The target is a phytanoyl-CoA dioxygenase from Obtectomera: MMNWSGATKVLPKNCSTGISGYNISPEQFRFYNENGFLVIKGLIDFESLYAYKRQFVAVCNGTVERGQLLTIVREPSLLGKGLKPEDYVNKLHDICYDEVFGRYVEDPRLLHVLSQFIGDEITAVNSMLINKPPGSERHPPHQDLYYFPFRPADKIIAAWTAIDPVTIENGSLFLVPGSHRANTIYPHGNIGIKKKLYHGILNEEQLAPPQRVIHLEMEPGDTVFFHPLIIHGSGPNITNRYRKSMTCHFMNSNCQYIDVRGTVQDGIVREIEAEGRRRGFEVSFEDQWRYKSKQVKGHVRSNL

The starting design is a 73-residue minibinder: FILSFKLVDKEDEKRLKKAAKKMSGTESDDIIIKDPEANTREAGWRAAFPVILAAEKLGISKKSLTFDITLLP

The two are predicted to dock like this:
């Protein structure tokens, strides 16, 4: 793409070109099984990342039509003195049906890697673009499987792709290597003080002590794949730059929905059903997944 | 949080607004669900499901249905 002057666009040094057909080695599978995550450098090309960044800005500014069911999440407490939507839009949620963002969850490079972990019938769930603006707070440790009623866990995997450079200072992911091997969903609950509530594991001091935690610094286009039981979070952004990432959970489409009532996950069902009752509806926890998912490989169907 | 929604078809938007007001228990002109006691991203996002279900019951296409969640200070 040429800039306004007609000059050839100068790409950043070390700009990702993407990798088609990336095969996971036996050593990489062992690393993933032992540690609960795997980073593939440069999987997604810079031009795709730039398209996602432009679409984010356009959506925030209202200059394009949004994809169906796309949800903008604003946090005015992040606004400070900034006047741009980028300064207070934390997240775009349910992005898999957007014309531009949908390319991420359907990216053949991503799907080729995913199929080696979870098989050839793949459903995308819970798709997001996360913008971590200056001043964003730490996201405390949590396990993603706490929020999902699907099994088996080994057929579920998250992908998280850096759009901007990711450093410890601007809010890198952090995780506890091997924490998925306990095969345990720990209690989660509201964590925080006063008006700002976060949700995460209740016994962070024991389960994610600093000496067990590592941070993932990543270049744009690097993608980390991680197990749904790994304890992870993200640091605060203390820089003056945005830190954007694309993320989605993927599962084998044949994963079974289980009834989590009466388990450690009971709270997520109660919260959804209580919300429905407060608004005069009986809302099934199972029904929500119809709207949060898209089959992206194998027998492709629209859930909307 | 505050939840609002938009549709391209303005007649359908009016119909869905009417259903959403019944769900929220308010007479807001802004077609919002306001809940200061459940001020999280997750609670706002969950409040969208009744709106989606209402659109289905009314035969309204969801292709242009989108949401905005604003956390209260």
């Amino acid at each position: 793409m040429m800039n306004w002057s007609g000059a050839t666009k100068v790409l950043p040094k070390n700009c990702s070109t993407g990798i088609s057909g990336y095969n996971i080695s036996p050593e990489q599978f062992r690393f993933y099984n032992e540690n609960g995550f795997l980073v593939i450098k440069g999987l997604i090309d810079f031009e795709s990342l730039y398209a996602y960044k432009r679409q984010f800005v356009a959506v925030c500014n209202g200059t394009v039509e949004r994809g169906q069911l796309l949800t903008i999440v604003r946090e005015p407490s992040l606004l400070g003195k900034g006047l741009k939507p980028e300064d207070y839009v934390n997240k775009l949620h349910d992005i898999c049906y957007d014309e531009v963002f949908g390319r991420y969850v359907e990216d053949p490079r991503l799907l080729h890697v995913l199929s080696q972990f979870i098989g050839d019938e793949i459903t995308a769930v819970n798709s997001m673009l996360i913008n971590k603006p200056p001043g964003s707070e730490r996201h405390p440790p949590h396990q993603d499987l706490y929020y999902f009623p699907f099994r088996p866990a080994d057929k579920i995997i998250a992908a998280w792709t850096a759009i901007d450079p990711v450093t410890i200072e601007n809010g890198s992911l952090f995780l506890v290597p091997g924490s998925h091997r306990a095969n345990t969903i720990y209690p989660h609950g509201n964590i925080g003080i006063k008006k700002k509530l976060y949700h995460g594991i209740l016994n962070e001091e024991q389960l994610a002590p600093p000496q067990r935690v590592i941070h993932l610094e990543m270049e744009p286009g690097d993608t980390v794949f991680f197990h749904p039981l790994i304890i992870h979070g993200s640091g605060p952004n203390i820089t003056n730059r945005y830190r954007k990432s694309m993320t989605c959970h993927f599962m084998n489409s044949n994963c079974q929905y289980i009834d989590v009532r009466g388990t450690v996950q009971d709270g997520i069902v109660r919260e959804i059903e209580a919300e429905g009752r407060r608004r005069g509806f009986e809302v099934s926890f199972e029904d929500q997944w119809r709207y949060k998912s898209k089959q992206v490989k194998g027998h492709v169907r629209s859930n909307l | 949080f505050i939840l609002s929604f938009k549709l391209v078809d303005k007649e359908d938007e009016k119909r869905l607004k009417k259903a959403a007001k019944k769900m929220s228990g308010t007479e807001s002109d802004d077609i919002i669900i306001k809940d200061p006691e459940a001020n999280t991203r997750e609670a706002g996002w969950r409040a969208a499901f009744p709106v989606i279900l209402a659109a289905e019951k009314l035969g309204i296409s969801k292709k242009s249905l989108t949401f905005d969640i604003t956390l209260l200070p």

The site has two main parts. The binder's third strand pairs, backbone to backbone, with the target's L69 to R74 stretch. The binder's second helix lies across the target's T71, V73 and H93 and reaches a largely hydrophobic patch formed by I272, F281, V283 and Y291. The structures and binding effects described here are plausible, but all are computed rather than measured. Each candidate is made from the best design so far, called the incumbent.

Q: The binder's F1, in the first strand, only grazes the target's E275 and R279. What does F1→D do?

A: It is predicted to diminish binding greatly, and no reliable bound arrangement emerges. Such faint contacts do not explain the loss. Aspartate is poorly suited to strands, so the cost may lie in the binder's own fold.

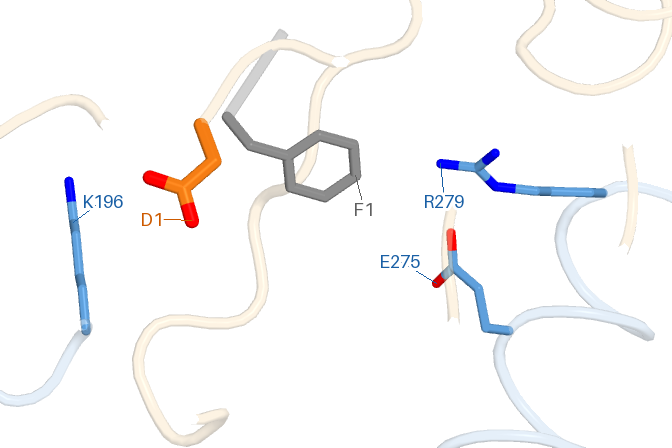
F1→D is shown with the target's K196, E275 and R279, the old side chain in gray, the new in orange and target residues in blue. These views use one predicted model apiece and draw its polar contacts as dashes; the description keeps to bonds found in a majority of the models.

Q: The binder's loop residue V8 brushes the target's E65. Its W45, in the second helix, rests against the target's T71, H93, D94 and K292, hydrogen bonding to H93 and D94. How does V8→I + W45→H fare?

A: This candidate underperforms badly in silico and cannot be placed on the target with confidence. Histidine may be too polar for the surface that tryptophan covers, though its effect cannot be separated from that of I8.

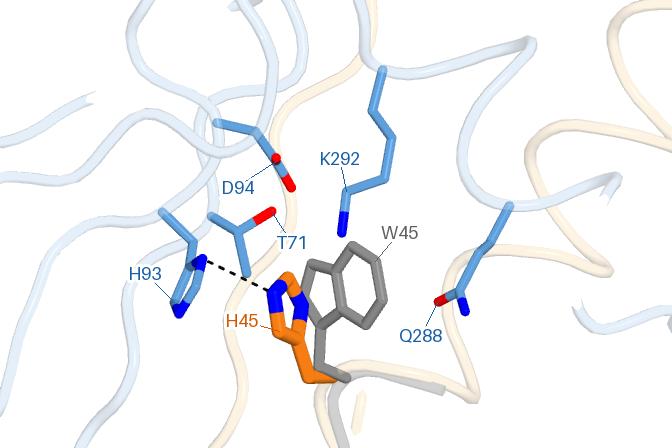
W45→H is shown with the target's T71, H93, D94 and K292.

Q: In the second helix, the binder's R41 contacts the target's V73, hydrogen bonds to N90 and forms a salt bridge with E75. Just past the third strand, the binder's L71 pairs with the backbone of the target's R74 and leans on E75. What follows from R41→M + L71→D?

A: The result is a far poorer predicted binder, with no dependable complex to inspect. One possible reason is that the pair removes a positive charge near the target's E75 while adding a negative one.

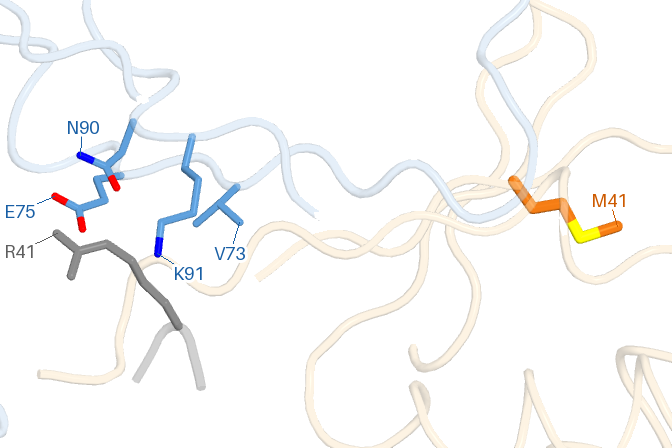
R41→M is overlaid on the incumbent's pose, beside the target's V73, E75, N90 and K91.

Q: The binder's K63 sits in a loop, in marginal contact with the target's Q68. What is the effect of K63→L?

A: The replacement is predicted to be very harmful, leaving the binder's placement uncertain. The contacts offer no explanation, although an exposed loop may accommodate lysine more readily than a greasy leucine.

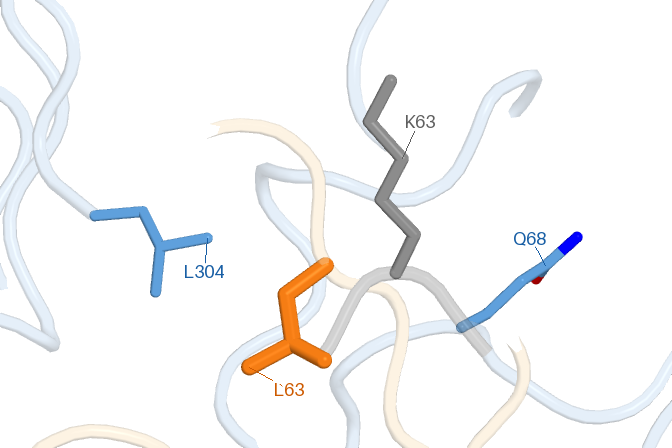
K63→L is shown with the target's Q68 and L304.

Q: The starting design is still the incumbent, with its R41 against the target's V73, E75 and N90. What does the charge reversal R41→E do?

A: It is predicted to boost binding, and E41 is carried forward. The glutamate keeps the contact with V73 and forms a salt bridge with the target's K91 in place of E75. Both charges are within reach of this position, and K91 appears to be the more suitable partner. Elsewhere, the binder's F49 gains contact with the target's I272, while W45 stops packing against the target's D94.

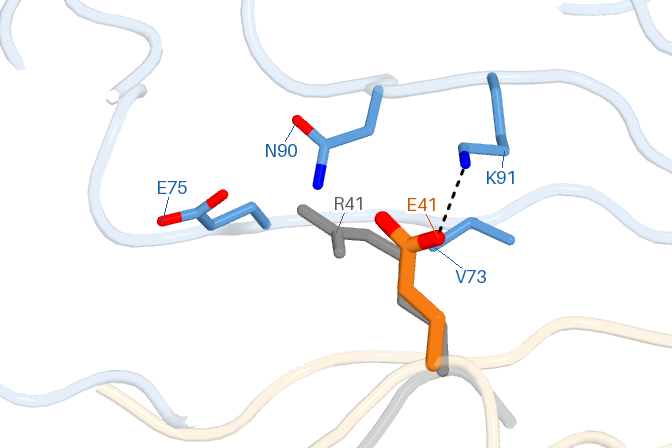
R41→E is shown with the target's V73, E75, N90 and K91.

Q: The binder's E41 now engages the target's V73 and K91, and F49, on the same helix, nestles among the target's I272, Q288 and Y291. How does E41→M + F49→D compare?

A: The pair is predicted to weaken binding sharply, and yields no trustworthy pose. Methionine cannot keep the salt bridge, and aspartate would bring a charge into a mostly nonpolar patch. Either could be responsible.

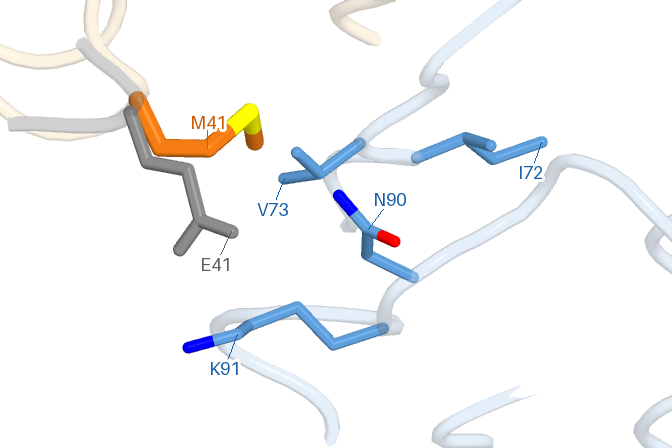
E41→M is overlaid on the incumbent's pose, beside the target's I72, V73, N90 and K91.

Q: What if F49→N is made alone, exchanging the binder's ring against the target's I272, Q288 and Y291 for a neutral amide?

A: This is a much poorer predicted binder, again without a convincing placement. Because E41 is intact and no charge is added, the result suggests that position 49 needs hydrophobic bulk.

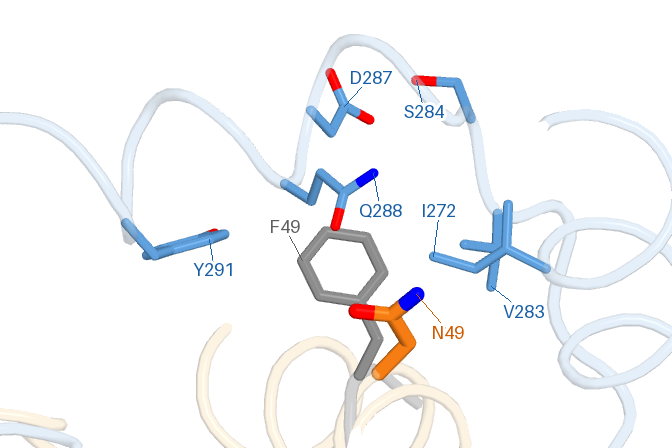
F49→N is overlaid on the incumbent's pose, among the target's I272, V283, Q288 and Y291.

Q: In the incumbent, V8 still just reaches the target's E65, and W45 rests on the target's K292. What comes of V8→K + W45→M?

A: The candidate outperforms in silico and becomes the incumbent. K8 forms a salt bridge with E65, and M45 settles against the target's T71 and H93. The binder's K6 also no longer sits near the like charge of the target's R66. Better charge matching and a flexible nonpolar side chain may both contribute, but neither replacement is tested alone.

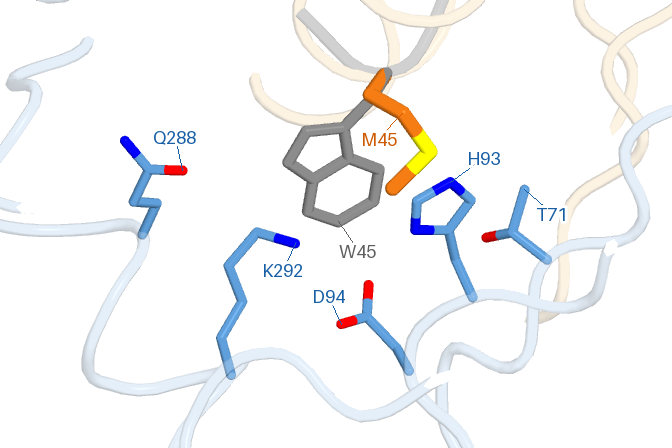
W45→M is shown with the target's T71, H93, D94 and K292.

Q: In the loop before the third strand, the binder's K62 touches the target's Q68 and Y291, while L65 both packs against the target's L69 and hydrogen bonds to its backbone. What does K62→M + L65→V do?

A: It is predicted to diminish binding and is set aside. M62 keeps Y291 but gives up Q68, which the binder's K63 picks up. V65 retains the backbone bond but loses the packing against L69, and the binder's L53 parts from the target's F281. Valine's shorter reach is a plausible cause, though the pair leaves that open.

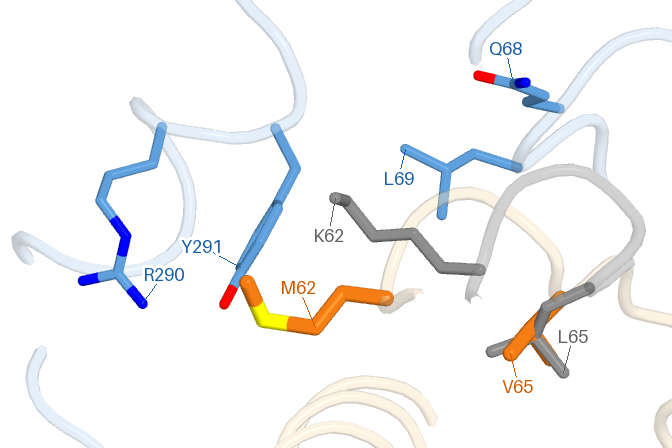
K62→M + L65→V is shown with the target's Q68, L69, R290 and Y291.

Q: At the end of the third strand, the binder's T70 lies against the target's R74 and P76. Its neighbor L71 bonds to the R74 backbone and touches the target's E75. How does T70→Y + L71→W fare?

A: Predicted binding weakens greatly. Y70 keeps only R74, and W71 holds the backbone bond but trades E75 for the target's K196. New contacts form elsewhere with the target's R279 and N190, while the binder's M23, E41 and L53 lose theirs with R279, V73 and F281, respectively. Such scattered changes suggest that the bulky rings shift the whole binder.

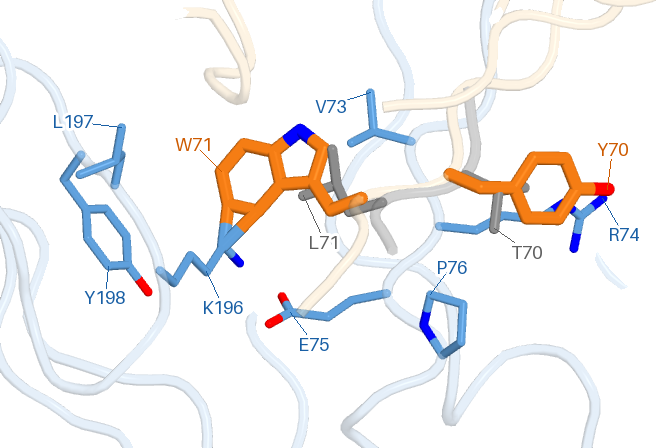
T70→Y + L71→W is shown with the target's R74, E75, P76 and K196.

Q: The binder's loop residue D35 sits near the like-charged E275 of the target, and L53, in the second helix, contacts the target's F281 and V283. What is the effect of D35→L + L53→I?

A: The pair is predicted to be harmless but no help, so the incumbent stays. L35 makes no lasting target contact, I53 turns to the target's Y291, and the binder's M23 loses its backbone hydrogen bond to the target's R279. Relief of the repulsion may offset the lost contacts, or none of these changes may matter much.

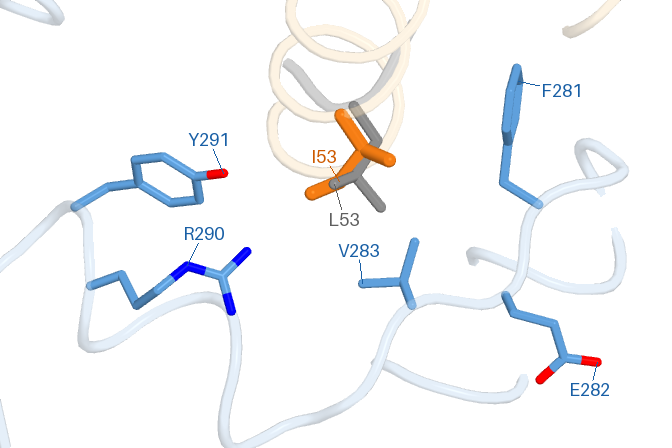
L53→I is shown with the target's F281, V283 and Y291.

Q: The binder's S24, in the first helix, scarcely reaches the target's R279. What does S24→F do?

A: Predicted binding is about the same, and the replacement is not kept. F24 lies against R279, but the binder's P50 loses its contact with that arginine, so one interaction seems simply to substitute for another.

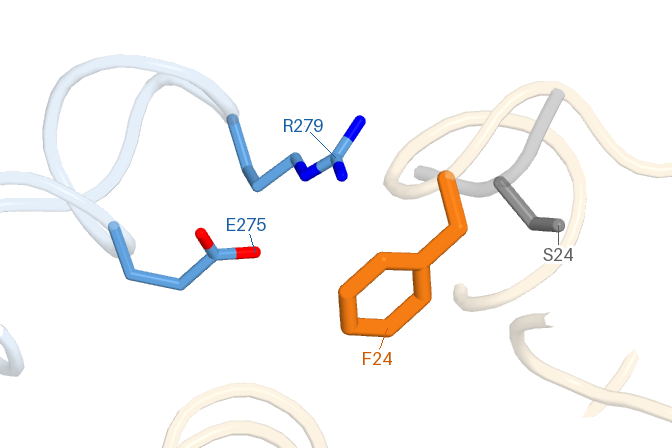
S24→F is shown with the target's E275 and R279.

Q: The binder's P50, within the second helix, touches the target's R279 and V283, and its K62 touches the target's Q68 and Y291. What follows from P50→F + K62→L?

A: Together they are predicted to strengthen binding, and both are carried forward. F50 keeps the proline's partners and extends to the target's I272, E275, G276 and F281. L62 retains only Y291, and the binder's A54 loses contact with F281. The gain could come from fuller packing or from relieving the helix of a proline, which cannot donate a backbone hydrogen bond. L62 may also have a share.

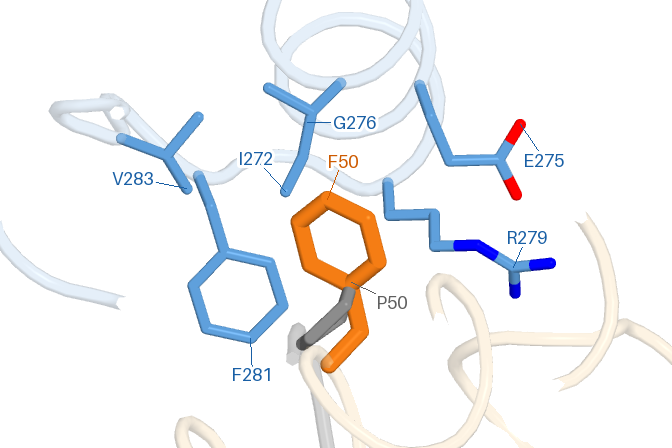
P50→F is shown with the target's I272, E275, G276, R279, F281 and V283.

Q: The binder's F50 now spans that patch from the target's I272 to V283, whereas its L72, near the chain's end, has no stable target contact. How does F50→V + L72→F compare?

A: It performs about equally in silico, and the incumbent stands. V50 touches only the target's E275, R279 and F281, and F72 finds no steady partner. The binder's R46 and A54 gain contacts with E275 and F281, respectively, perhaps compensating. This hints that being rid of proline matters more than having a large ring.

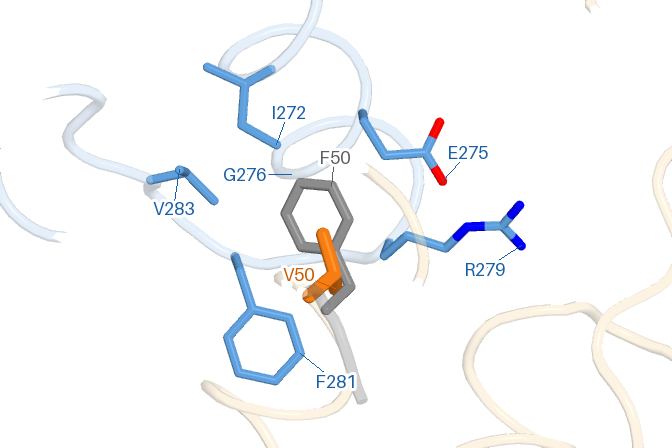
F50→V is shown with the target's I272, E275, G276, R279, F281 and V283.

Q: The binder's K21, in the first helix, makes no consistent target contact, and its L62 rests on the target's Y291. What comes of K21→R + L62→T?

A: The candidate is neither a better nor a poorer predicted binder, and is not adopted. R21 remains unengaged, while T62 leaves Y291 and hydrogen bonds to the target's Q68 through both backbone and side chain. Position 62 apparently accepts either a polar or a nonpolar partner.

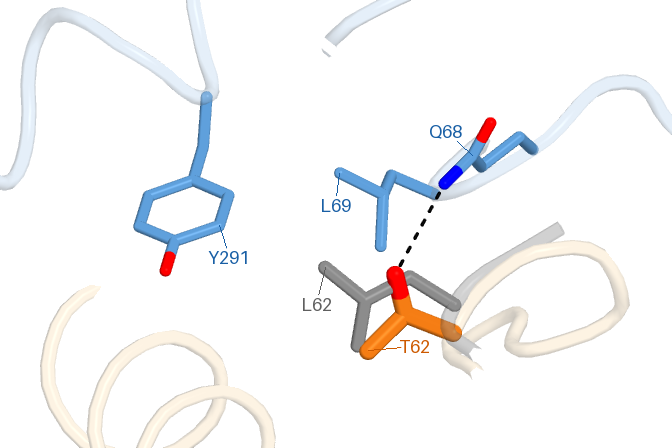
L62→T is shown with the target's Q68, L69 and Y291.

Q: The binder's F50 covers the patch around the target's G276 and F281. Farther along the helix, E56 forms a salt bridge with the target's R290 and both packs against and hydrogen bonds to Y291. What does F50→Y + E56→G do?

A: The pair is predicted to leave binding roughly unchanged, so neither replacement is kept. Y50 preserves much of the packing and hydrogen bonds to the backbone of the target's I272 and G276, while G56 has no steady contact. The binder's L53 and K57 gain the target's Y291 and F281, respectively, as its F49 and L65 lose packing against I272 and L69. Gains and losses may cancel.

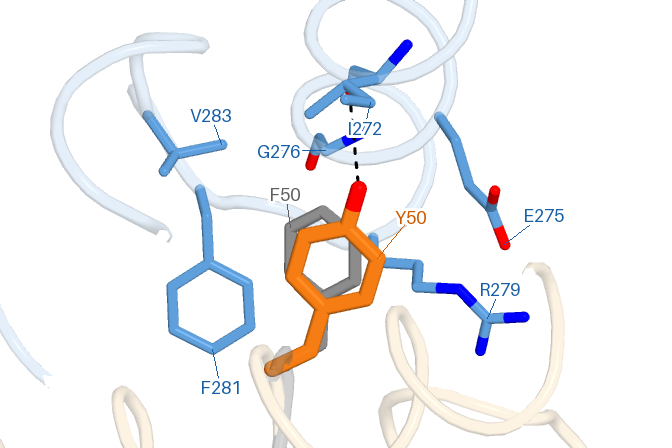
F50→Y is shown with the target's I272, E275, G276, R279, F281 and V283.

The best design overall carries V8→K + R41→E + W45→M + P50→F + K62→L and is a far better predicted binder than the start, with a confidently modelled interface.

Its sequence is: FILSFKLKDKEDEKRLKKAAKKMSGTESDDIIIKDPEANTEEAGMRAAFFVILAAEKLGISLKSLTFDITLLP

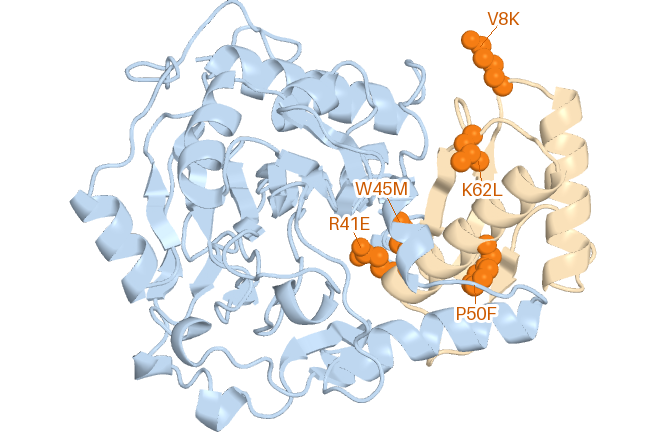
The final complex is shown with the target in pale blue, the binder in pale orange and the side chains that differ from the start as orange spheres.

The predictions favor a binder whose residues 65 to 71 pair with the backbone of the target's L69 to R74, and whose second helix presents a nonpolar face. On that face, the evidence for hydrophobic bulk is clearest at F49. Methionine suits position 45, and phenylalanine, tyrosine or valine appears to serve at 50, although these readings rest on paired replacements. Position 62 can take leucine or threonine.

Around this core, the predictions favor complementary charges, most clearly the binder's E41 opposite the target's K91. The binder's K8, R46 and E56 likewise meet the target's E65, E271 and R290, respectively, and its D68 meets R66 and R74. They disfavor a small polar residue at binder position 49, aspartate at 1 and leucine at 63, the last two despite minimal target contact. With less certainty about the individual causes, they also argue against histidine at 45, methionine at 41, valine at 65, aspartate at 71, and large aromatics together at 70 and 71.